# Reading mutations in a minibinder against a nucleotidyl transferase domain

The binder covers an exposed strand of its target, a polymerase nucleotidyl transferase domain-containing protein from the Patescibacteria group, along with the adjoining loop and nearby helices. All structures and binding changes here come from computation, not laboratory measurement.

Target sequence: MLTPNQEKYLQAIPEDKVIHIQPFNPKVRESAKEIISQIKGKLPDLGVFFGGASALGIAGQNDIDLNILSVPEEYDKHLPILKELFGEPTKTSFSLVEWEFKRNGFDVELYLTDRNSSALQEQIKTFEILRDNPGYRKKYEQIKLSSDSLSFREYMRRKYEFFSRLIQD

Starting minibinder, 77 residues: MSIWDIVKESEEINEEYDDPEEANEAVQKYMEEQGFELLDSYQLSDDILVAIFTSKDYDVKAYFDALDGLWFQIKEN

Here is the predicted structure of the unmutated complex.
């Protein structure tokens, strides 16, 4: 069952937006590692969580989803360095700072985030389940592959329903 | 008060309101108390209201986003 926030997000997706699913491209992981190395070179004490289909090595949009694991009280300490590396953030809030850019043709979403937030903890938990359970990972990949050229809204609904069942066990 | 403190307080104010117009008004009042001048305010999309502020040290766009909550673009002058 979808949460109220998930339903709101689905209704905000344009009706004519379509998802395109591509085979896994190993170059996406290489590009992610380059970005992680840049961050670690300047902020070696911060963890970086690389998630999503690209990190799992399965078909998807071949985008890069990275979370720099911090706490909001330290963001102002880290932001000058991150601005030097990636420029001005696309979005700034107290709990989350976001950059959107391309690297080697791949779309990147880079976040400075609260490692203690329930949203991030749930994201890591679902990733770990998929990482550790090939059957679930294969089913998730099948959902993505079957959604190619379909409504992005319908794809996101299927994705939310899958993760809801995955967590609620 | 640092720009980061202003971001934090603005977000806390925004969380007190369900209505984005009321949140926008409250945050504008707070920002003016902090020395910012409101330059413009408008509806960017069905889901996002924008307020544009300037001060001696910063230019700030505040995005009152129905889905993502209050977020900002900040540029140091």
């Amino acid at each position: 069952m979808l949460t109220p926030n998930q339903e709101k997000y689905l209704q905000a997706i344009p009706e004519d937006k379509v998802i395109h699913i591509q085979p896994f491209n190993p170059k996406v992981r290489e590009s992610a590692k380059e970005i992680i190395s840049q961050i670690k070179g300047k902020l070696p004490d911060l963890g970086v969580f690389f998630g999503g289909a690209s990190a799992l090595g399965i078909a998807g949009q071949n985008d890069i989803d990275l979370n720099i694991l911090s706490v909001p009280e330290e963001y102002d300490k880290h932001l000058p360095i991150l601005k030097e590396l990636f420029g001005e953030p696309t979005k700034t809030s107290f709990s989350l700072v976001e950059w959107e850019f391309k690297r080697n043709g791949f779309d990147v979403e880079l976040y400075l985030t609260d490692r203690n937030s329930s949203a991030l903890q749930e994201q890591i938990k679902t990733f770990e389940i998929l990482r550790d359970n090939p059957g679930y990972r294969k089913k998730y990949e099948q959902i993505k592959l079957s959604s190619d050229s379909l409504s992005f809204r319908e794809y996101m609904r299927r994705k939310y329903e899958f993760f809801s069942r995955l967590i609620q066990d | 008060m640092s720009i980061w403190d202003i971001v934090k307080e603005s977000e806390e104010i925004n969380e007190e309101y369900d209505d984005p117009e009321e949140a926008n008004e409250a945050v504008q009042k707070y920002m003016e108390e902090q020395g910012f001048e409101l330059l413009d305010s408008y509806q960017l999309s069905d889901d996002i209201l924008v307020a544009i502020f300037t001060s001696k040290d910063y230019d700030v766009k505040a995005y009152f986003d129905a889905l993502d909550g209050l977020w900002f673009q900040i540029k140091e002058n």

The binder's first helix sets Trp4 against target Tyr75, Asp76, Leu79, Thr92, Phe94 and Val97, while its fourth strand runs along target residues 90 to 92. Every mutation is in the binder, and each mutant is built on and compared with the baseline, the best design so far.

## p.Val7Thr/p.Lys8Arg/p.Glu11Arg

In the first helix, Val7 rests on target Ser93 and Phe94, Lys8 lies against Phe94, and Glu11 hydrogen-bonds to the Phe94 backbone. Is this mutant expected to enhance or reduce affinity?

Result: It is expected to reduce affinity, so the baseline stays. Thr7 moves to target Thr92, Arg11 bonds to Ser93 instead, and binder Trp4 loses contact with target Asp76 and Phe94. A looser hold around Phe94 may be responsible.

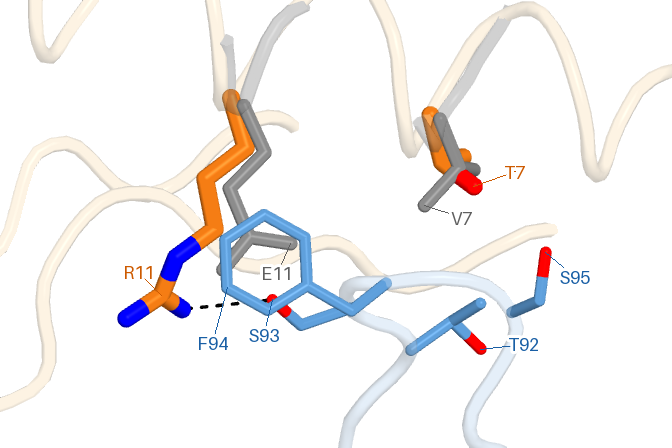
The p.Glu11Arg/p.Val7Thr mutations near target Thr92 to Ser95, with old side chains gray, new ones orange and target residues blue. Here and below, any dashes link polar atoms that lie close in one sampled model; a bond that most other predictions lack is treated as absent in the text.

## p.Gln43Lys/p.Asp47Asn

Gln43, in the first strand, has no lasting target contact, and loop residue Asp47 grazes target Ala12. Is predicted binding improved or worsened?

Result: Improved, and this becomes the baseline. Both mutations make the binder less negative, but the contacts are unchanged and do not explain the gain.

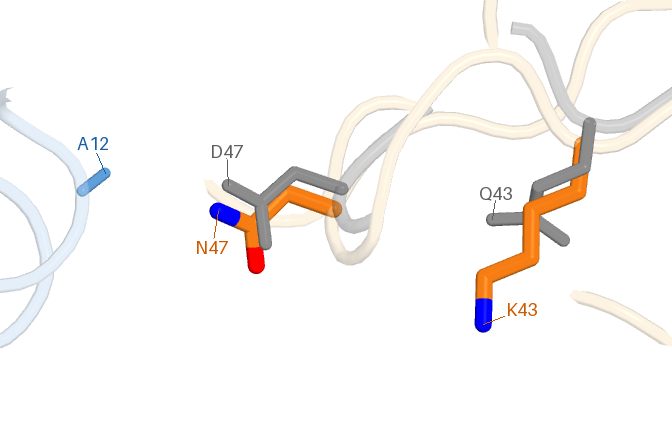
The p.Asp47Asn/p.Gln43Lys mutations, shown with target Ala12.

## p.Ile6Leu/p.Val7Leu/p.Ile74Leu

Helical Ile6 makes no stable target contact, Val7 meets target Ser93 and Phe94, and fourth-strand Ile74 brushes target Glu88 and Thr92. Should these mutations go into affinity maturation?

Result: Yes; they are predicted to boost binding and join the baseline. Leu7 touches the target only lightly, Leu74 settles on target Thr92, binder Trp4 gains a hydrogen bond to target Asp76, and binder Leu67 reaches target Ile13. The reshaped side chains may help their neighbours seat better.

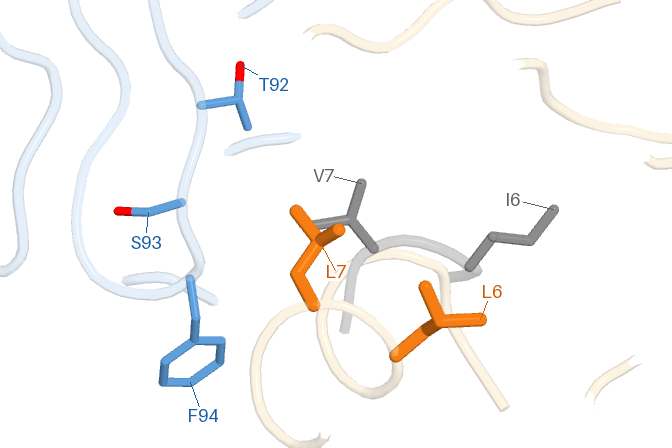
The p.Val7Leu/p.Ile6Leu mutations, shown with target Thr92, Ser93 and Phe94.

## p.Leu7Val/p.Glu11Gln/p.Trp71Tyr

Leu7 skims target Thr92 to Phe94, Glu11 contacts target Ser93 and bonds to the Phe94 backbone, and fourth-strand Trp71 leans on target Lys91. Is affinity expected to rise or fall?

Result: It is expected to fall sharply, and the baseline stands. Val7 meets target Ser93 and Phe94, Gln11 keeps the backbone bond but loses its packing against Phe94, and Tyr71 still meets Lys91. These modest differences hardly explain so large a drop.

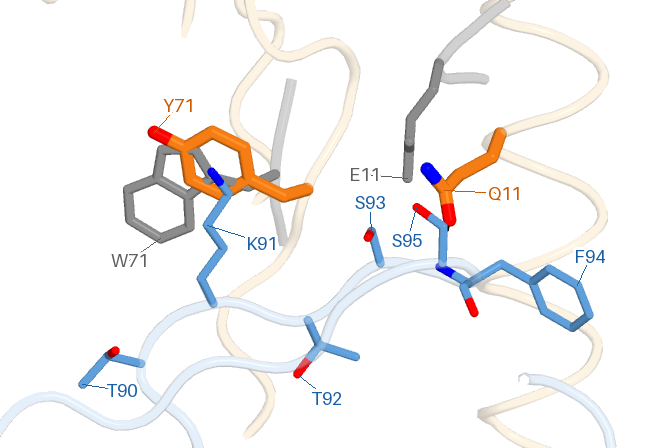
The p.Glu11Gln/p.Trp71Tyr mutations along target Thr90 to Ser95.

## p.Leu7Val/p.Leu67Met/p.Gln73Leu

Leu7 skims target Thr92 to Phe94, loop residue Leu67 covers target Tyr9, Ala12 and Ile13, and fourth-strand Gln73 hydrogen-bonds to the target Thr90 backbone. Is this an improvement or a regression in modelled binding?

Result: A large regression, so nothing is kept. Val7 meets target Ser93 and Phe94, Met67 misses Ile13, and Leu73 touches Thr90 without bonding. Binder Trp4 also loses its bond to target Asp76, so lost polar contacts plausibly contribute.

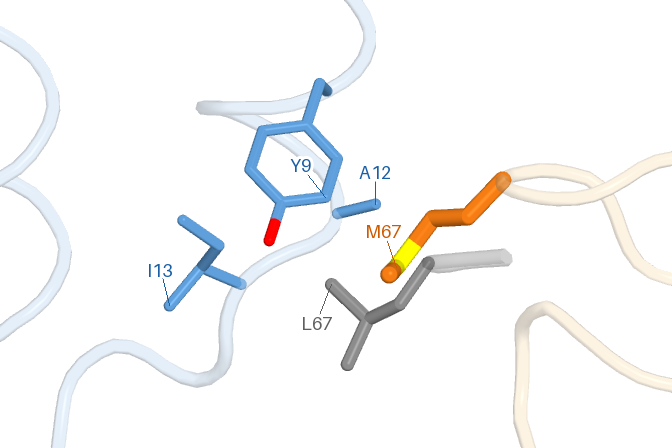
The p.Leu67Met mutation beside target Tyr9, Ala12 and Ile13.

## p.Lys8Arg/p.Glu11Asp/p.Phe72Leu

Lys8 and Glu11 engage target Phe94, while fourth-strand Phe72 pairs backbone to backbone with target Thr92. Should this set be carried forward?

Result: No; it is predicted to undermine binding badly. Arg8 and Leu72 preserve those contacts, but Asp11 loses the bond to target Phe94, and binder Leu67 leaves target Ile13. Aspartate keeps the charge but is probably too short.

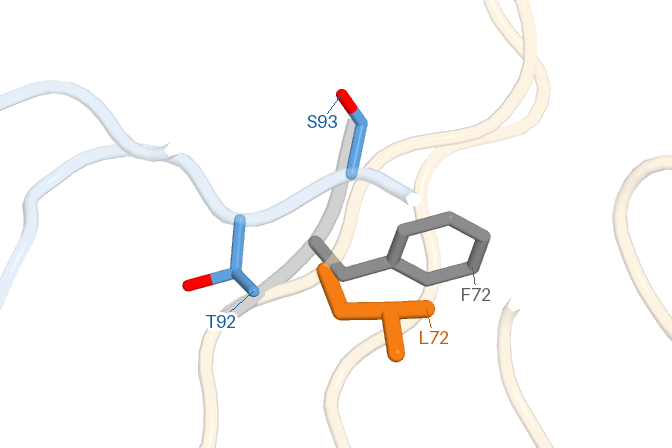
The p.Phe72Leu mutation beside target Thr92 and Ser93.

## p.Leu7Phe/p.Lys8Arg/p.Glu11Ile/p.Asn47Met

Leu7, Lys8 and Glu11 face the target around Phe94, and Asn47 grazes target Ala12. Is this combination expected to enhance or reduce affinity?

Result: It is expected to reduce it greatly, and the baseline remains. No reliable binding arrangement emerges, so new contacts are unknown, although an isoleucine side chain cannot supply Glu11's hydrogen bond.

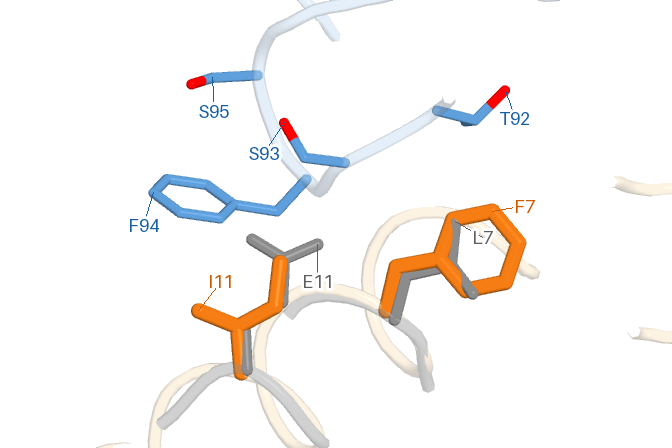
The p.Glu11Ile/p.Leu7Phe mutations, shown with target Thr92 to Ser95.

## p.Ser45Thr/p.Ile52Glu/p.Tyr58Trp/p.Ala66Pro

Ser45, Ile52 and Tyr58 occupy the first three strands without persistent target contacts, and loop residue Ala66 brushes target Ala12. Does predicted binding improve or regress?

Result: It improves, giving a new baseline. The mutated positions gain no contacts, though binder Leu7 now rests on target Ser93. Proline might stiffen the loop carrying Leu67, but no single mutation can be credited.

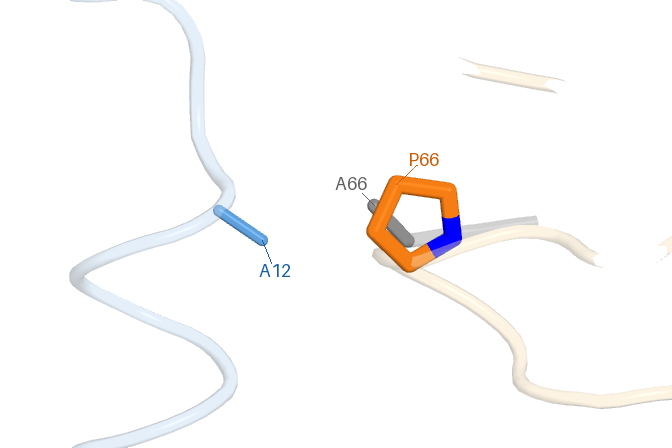
The p.Ala66Pro mutation near target Ala12.

## p.Glu11Val/p.Pro66Thr/p.Asp68Asn/p.Leu74Phe

Glu11 bonds to target Phe94, and fourth-strand Asp68 forms a salt bridge with target Lys91. Pro66 grazes target Ala12, and Leu74 now only brushes target Glu88 and Thr92. Should these mutations enter affinity maturation?

Result: No; modelled binding is much weaker. Val11 touches target Phe94 without bonding, Thr66 loses contact, and Asn68 scarcely reaches Lys91. Losing both hydrogen bond and salt bridge probably outweighs Phe74's packing on target Thr92.

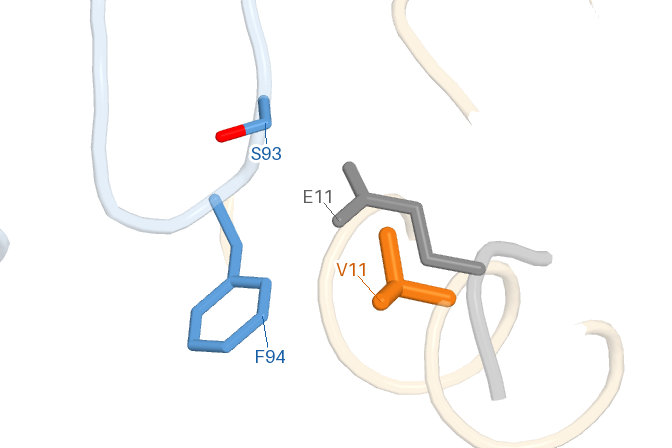
The p.Glu11Val mutation beside target Ser93 and Phe94.

## p.Leu7Arg/p.Leu70Ile/p.Gln73His

Leu7 rests on target Ser93, fourth-strand Leu70 grazes it, and Gln73 bonds to the target Thr90 backbone. Is affinity expected to increase or decrease?

Result: A steep decrease is expected, so the baseline holds. The binder cannot be placed with confidence. A long, charged arginine may fit poorly at position 7, but no contacts are available to confirm this.

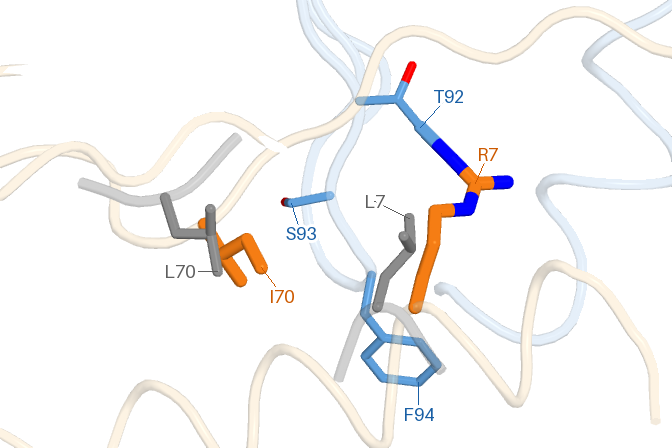
The p.Leu7Arg/p.Leu70Ile mutations, shown with target Thr92, Ser93 and Phe94.

## p.Glu11Arg/p.Leu74Tyr

Glu11 bonds to the target Phe94 backbone, while Leu74 lightly touches target Glu88 and Thr92. Is this pair a predicted improvement or regression in binding?

Result: A large regression, and neither is kept. Arg11 lies against target Ser93 and Phe94 without the bond, Tyr74 meets Thr92, and binder Leu7 slips off Ser93. Arginine's side chain cannot accept a hydrogen bond as glutamate does, which may matter here.

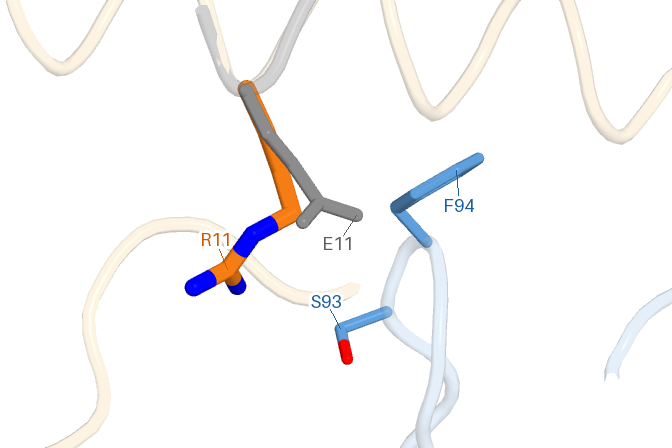
The p.Glu11Arg mutation beside target Ser93 and Phe94.

## p.Glu25Lys/p.Glu32Ile/p.Phe53Leu/p.Phe72Tyr

Glu25 and Glu32 in the second helix and Phe53 in the second strand lack stable target contacts; Phe72 pairs with the target Thr92 backbone. Should this set advance?

Result: No; it is predicted to weaken binding. Tyr72 keeps the pairing and touches target Ser93, while binder Leu7 loses that contact. The cause is unclear and could lie within the binder's own fold.

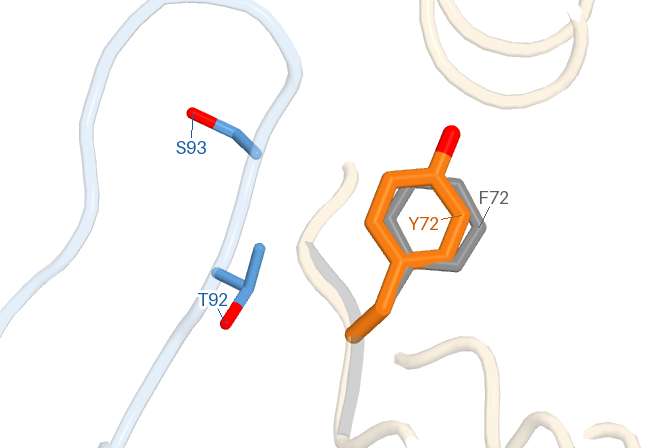
The p.Phe72Tyr mutation beside target Thr92 and Ser93.

## p.Glu11Met/p.Leu70Ile/p.Leu74Phe

Glu11 bonds to target Phe94, Leu70 grazes target Ser93, and Leu74 brushes target Glu88 and Thr92. Is this mutant expected to enhance or reduce affinity?

Result: It is expected to reduce affinity greatly and is dropped. Met11 keeps the packing but not the bond, Ile70 loses contact, and Phe74 meets target Thr92. Binder Trp4 and Leu7 release target Phe94 and Ser93 respectively, suggesting a less securely seated helix.

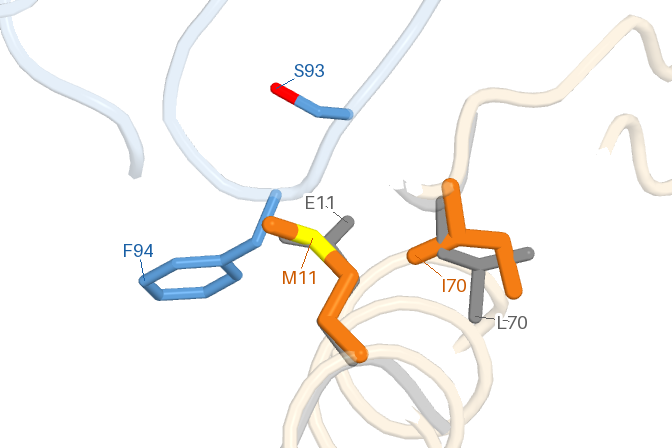
The p.Glu11Met/p.Leu70Ile mutations, shown with target Ser93 and Phe94.

## p.Leu7Ala/p.Lys8Ala/p.Leu70Met

Leu7 and Lys8 lie against target Ser93 and Phe94 respectively, and Leu70 skims Ser93. Is modelled binding better or worse?

Result: Far worse, leaving the baseline unchanged. No trustworthy complex is predicted. The alanines may leave too little side chain to cover this part of the target.

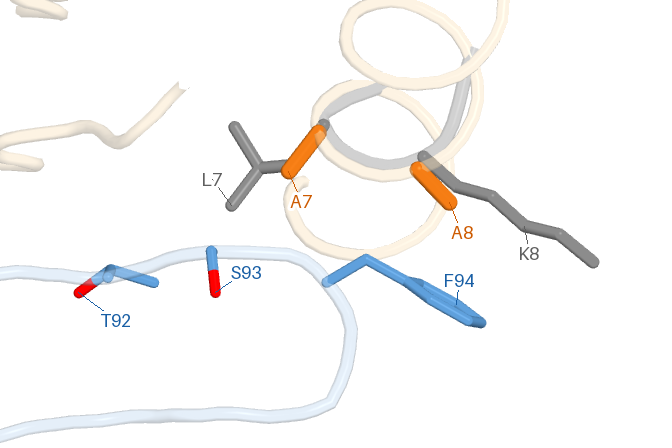
The p.Leu7Ala/p.Lys8Ala mutations, shown with target Thr92, Ser93 and Phe94.

## p.Leu7Phe/p.Lys8Thr/p.Glu11Lys/p.Leu70Phe

Leu7 and, more faintly, Leu70 touch target Ser93, while Lys8 and Glu11 hold target Phe94. Should these mutations go into affinity maturation?

Result: No; they are predicted to undermine binding severely. The binder shifts: Phe7 spreads over target Tyr75 and Thr92 to Phe94, Thr8 loses contact, and binder Ser10 takes over the backbone bond from position 11. Binder Trp4 loses target Thr92, Phe94 and Val97, perhaps displaced by the bulky Phe7.

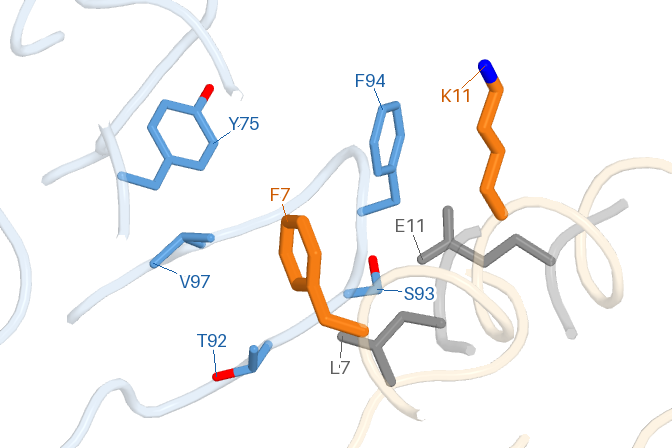
The p.Leu7Phe/p.Glu11Lys mutations, shown with target Tyr75, Thr92, Ser93, Phe94 and Val97.

## What this target wants from a binder

The best design carries p.Ile6Leu/p.Val7Leu/p.Gln43Lys/p.Ser45Thr/p.Asp47Asn/p.Ile52Glu/p.Tyr58Trp/p.Ala66Pro/p.Ile74Leu. It is predicted to bind far better than the start, with a confidently modelled interface.

Final sequence: MSIWDLLKESEEINEEYDDPEEANEAVQKYMEEQGFELLDSYKLTDNILVAEFTSKDWDVKAYFDPLDGLWFQLKEN

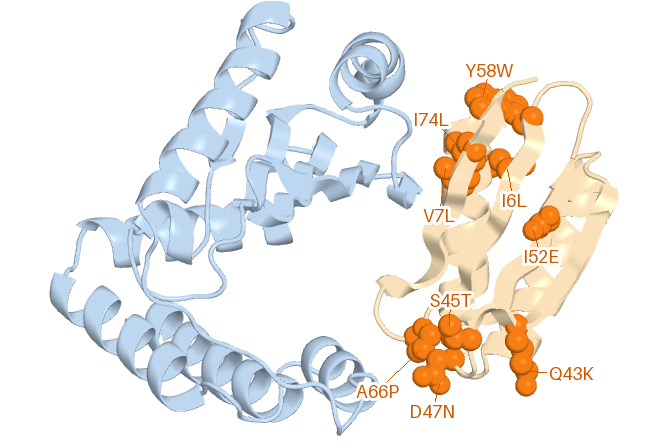
The final complex, with the target pale blue, the binder pale orange and side chains that differ from the start as orange spheres.

The predictions favor preserving the main contacts and adjusting their surroundings, although no mutation is tested alone. On the binder's first helix, that means a large aromatic Trp4 against the target patch around Tyr75 and Leu79, a medium aliphatic Leu7 by target Ser93, a long Lys8 against target Phe94, and Glu11 bonding to that residue's backbone. In the loop, hydrophobic Leu67 covers target Tyr9, Ala12 and Ile13. On the fourth strand, acidic Asp68 and aromatic Trp71 engage target Lys91, Phe72 pairs with the target Thr92 backbone, and polar Gln73 bonds to target Thr90.

The predictions disfavor every combination that replaces Glu11, even with glutamine or aspartate. They also weigh against combinations that put tiny, charged or aromatic residues at position 7, put aromatics at position 74, or give up the polar contacts of Asp68 and Gln73.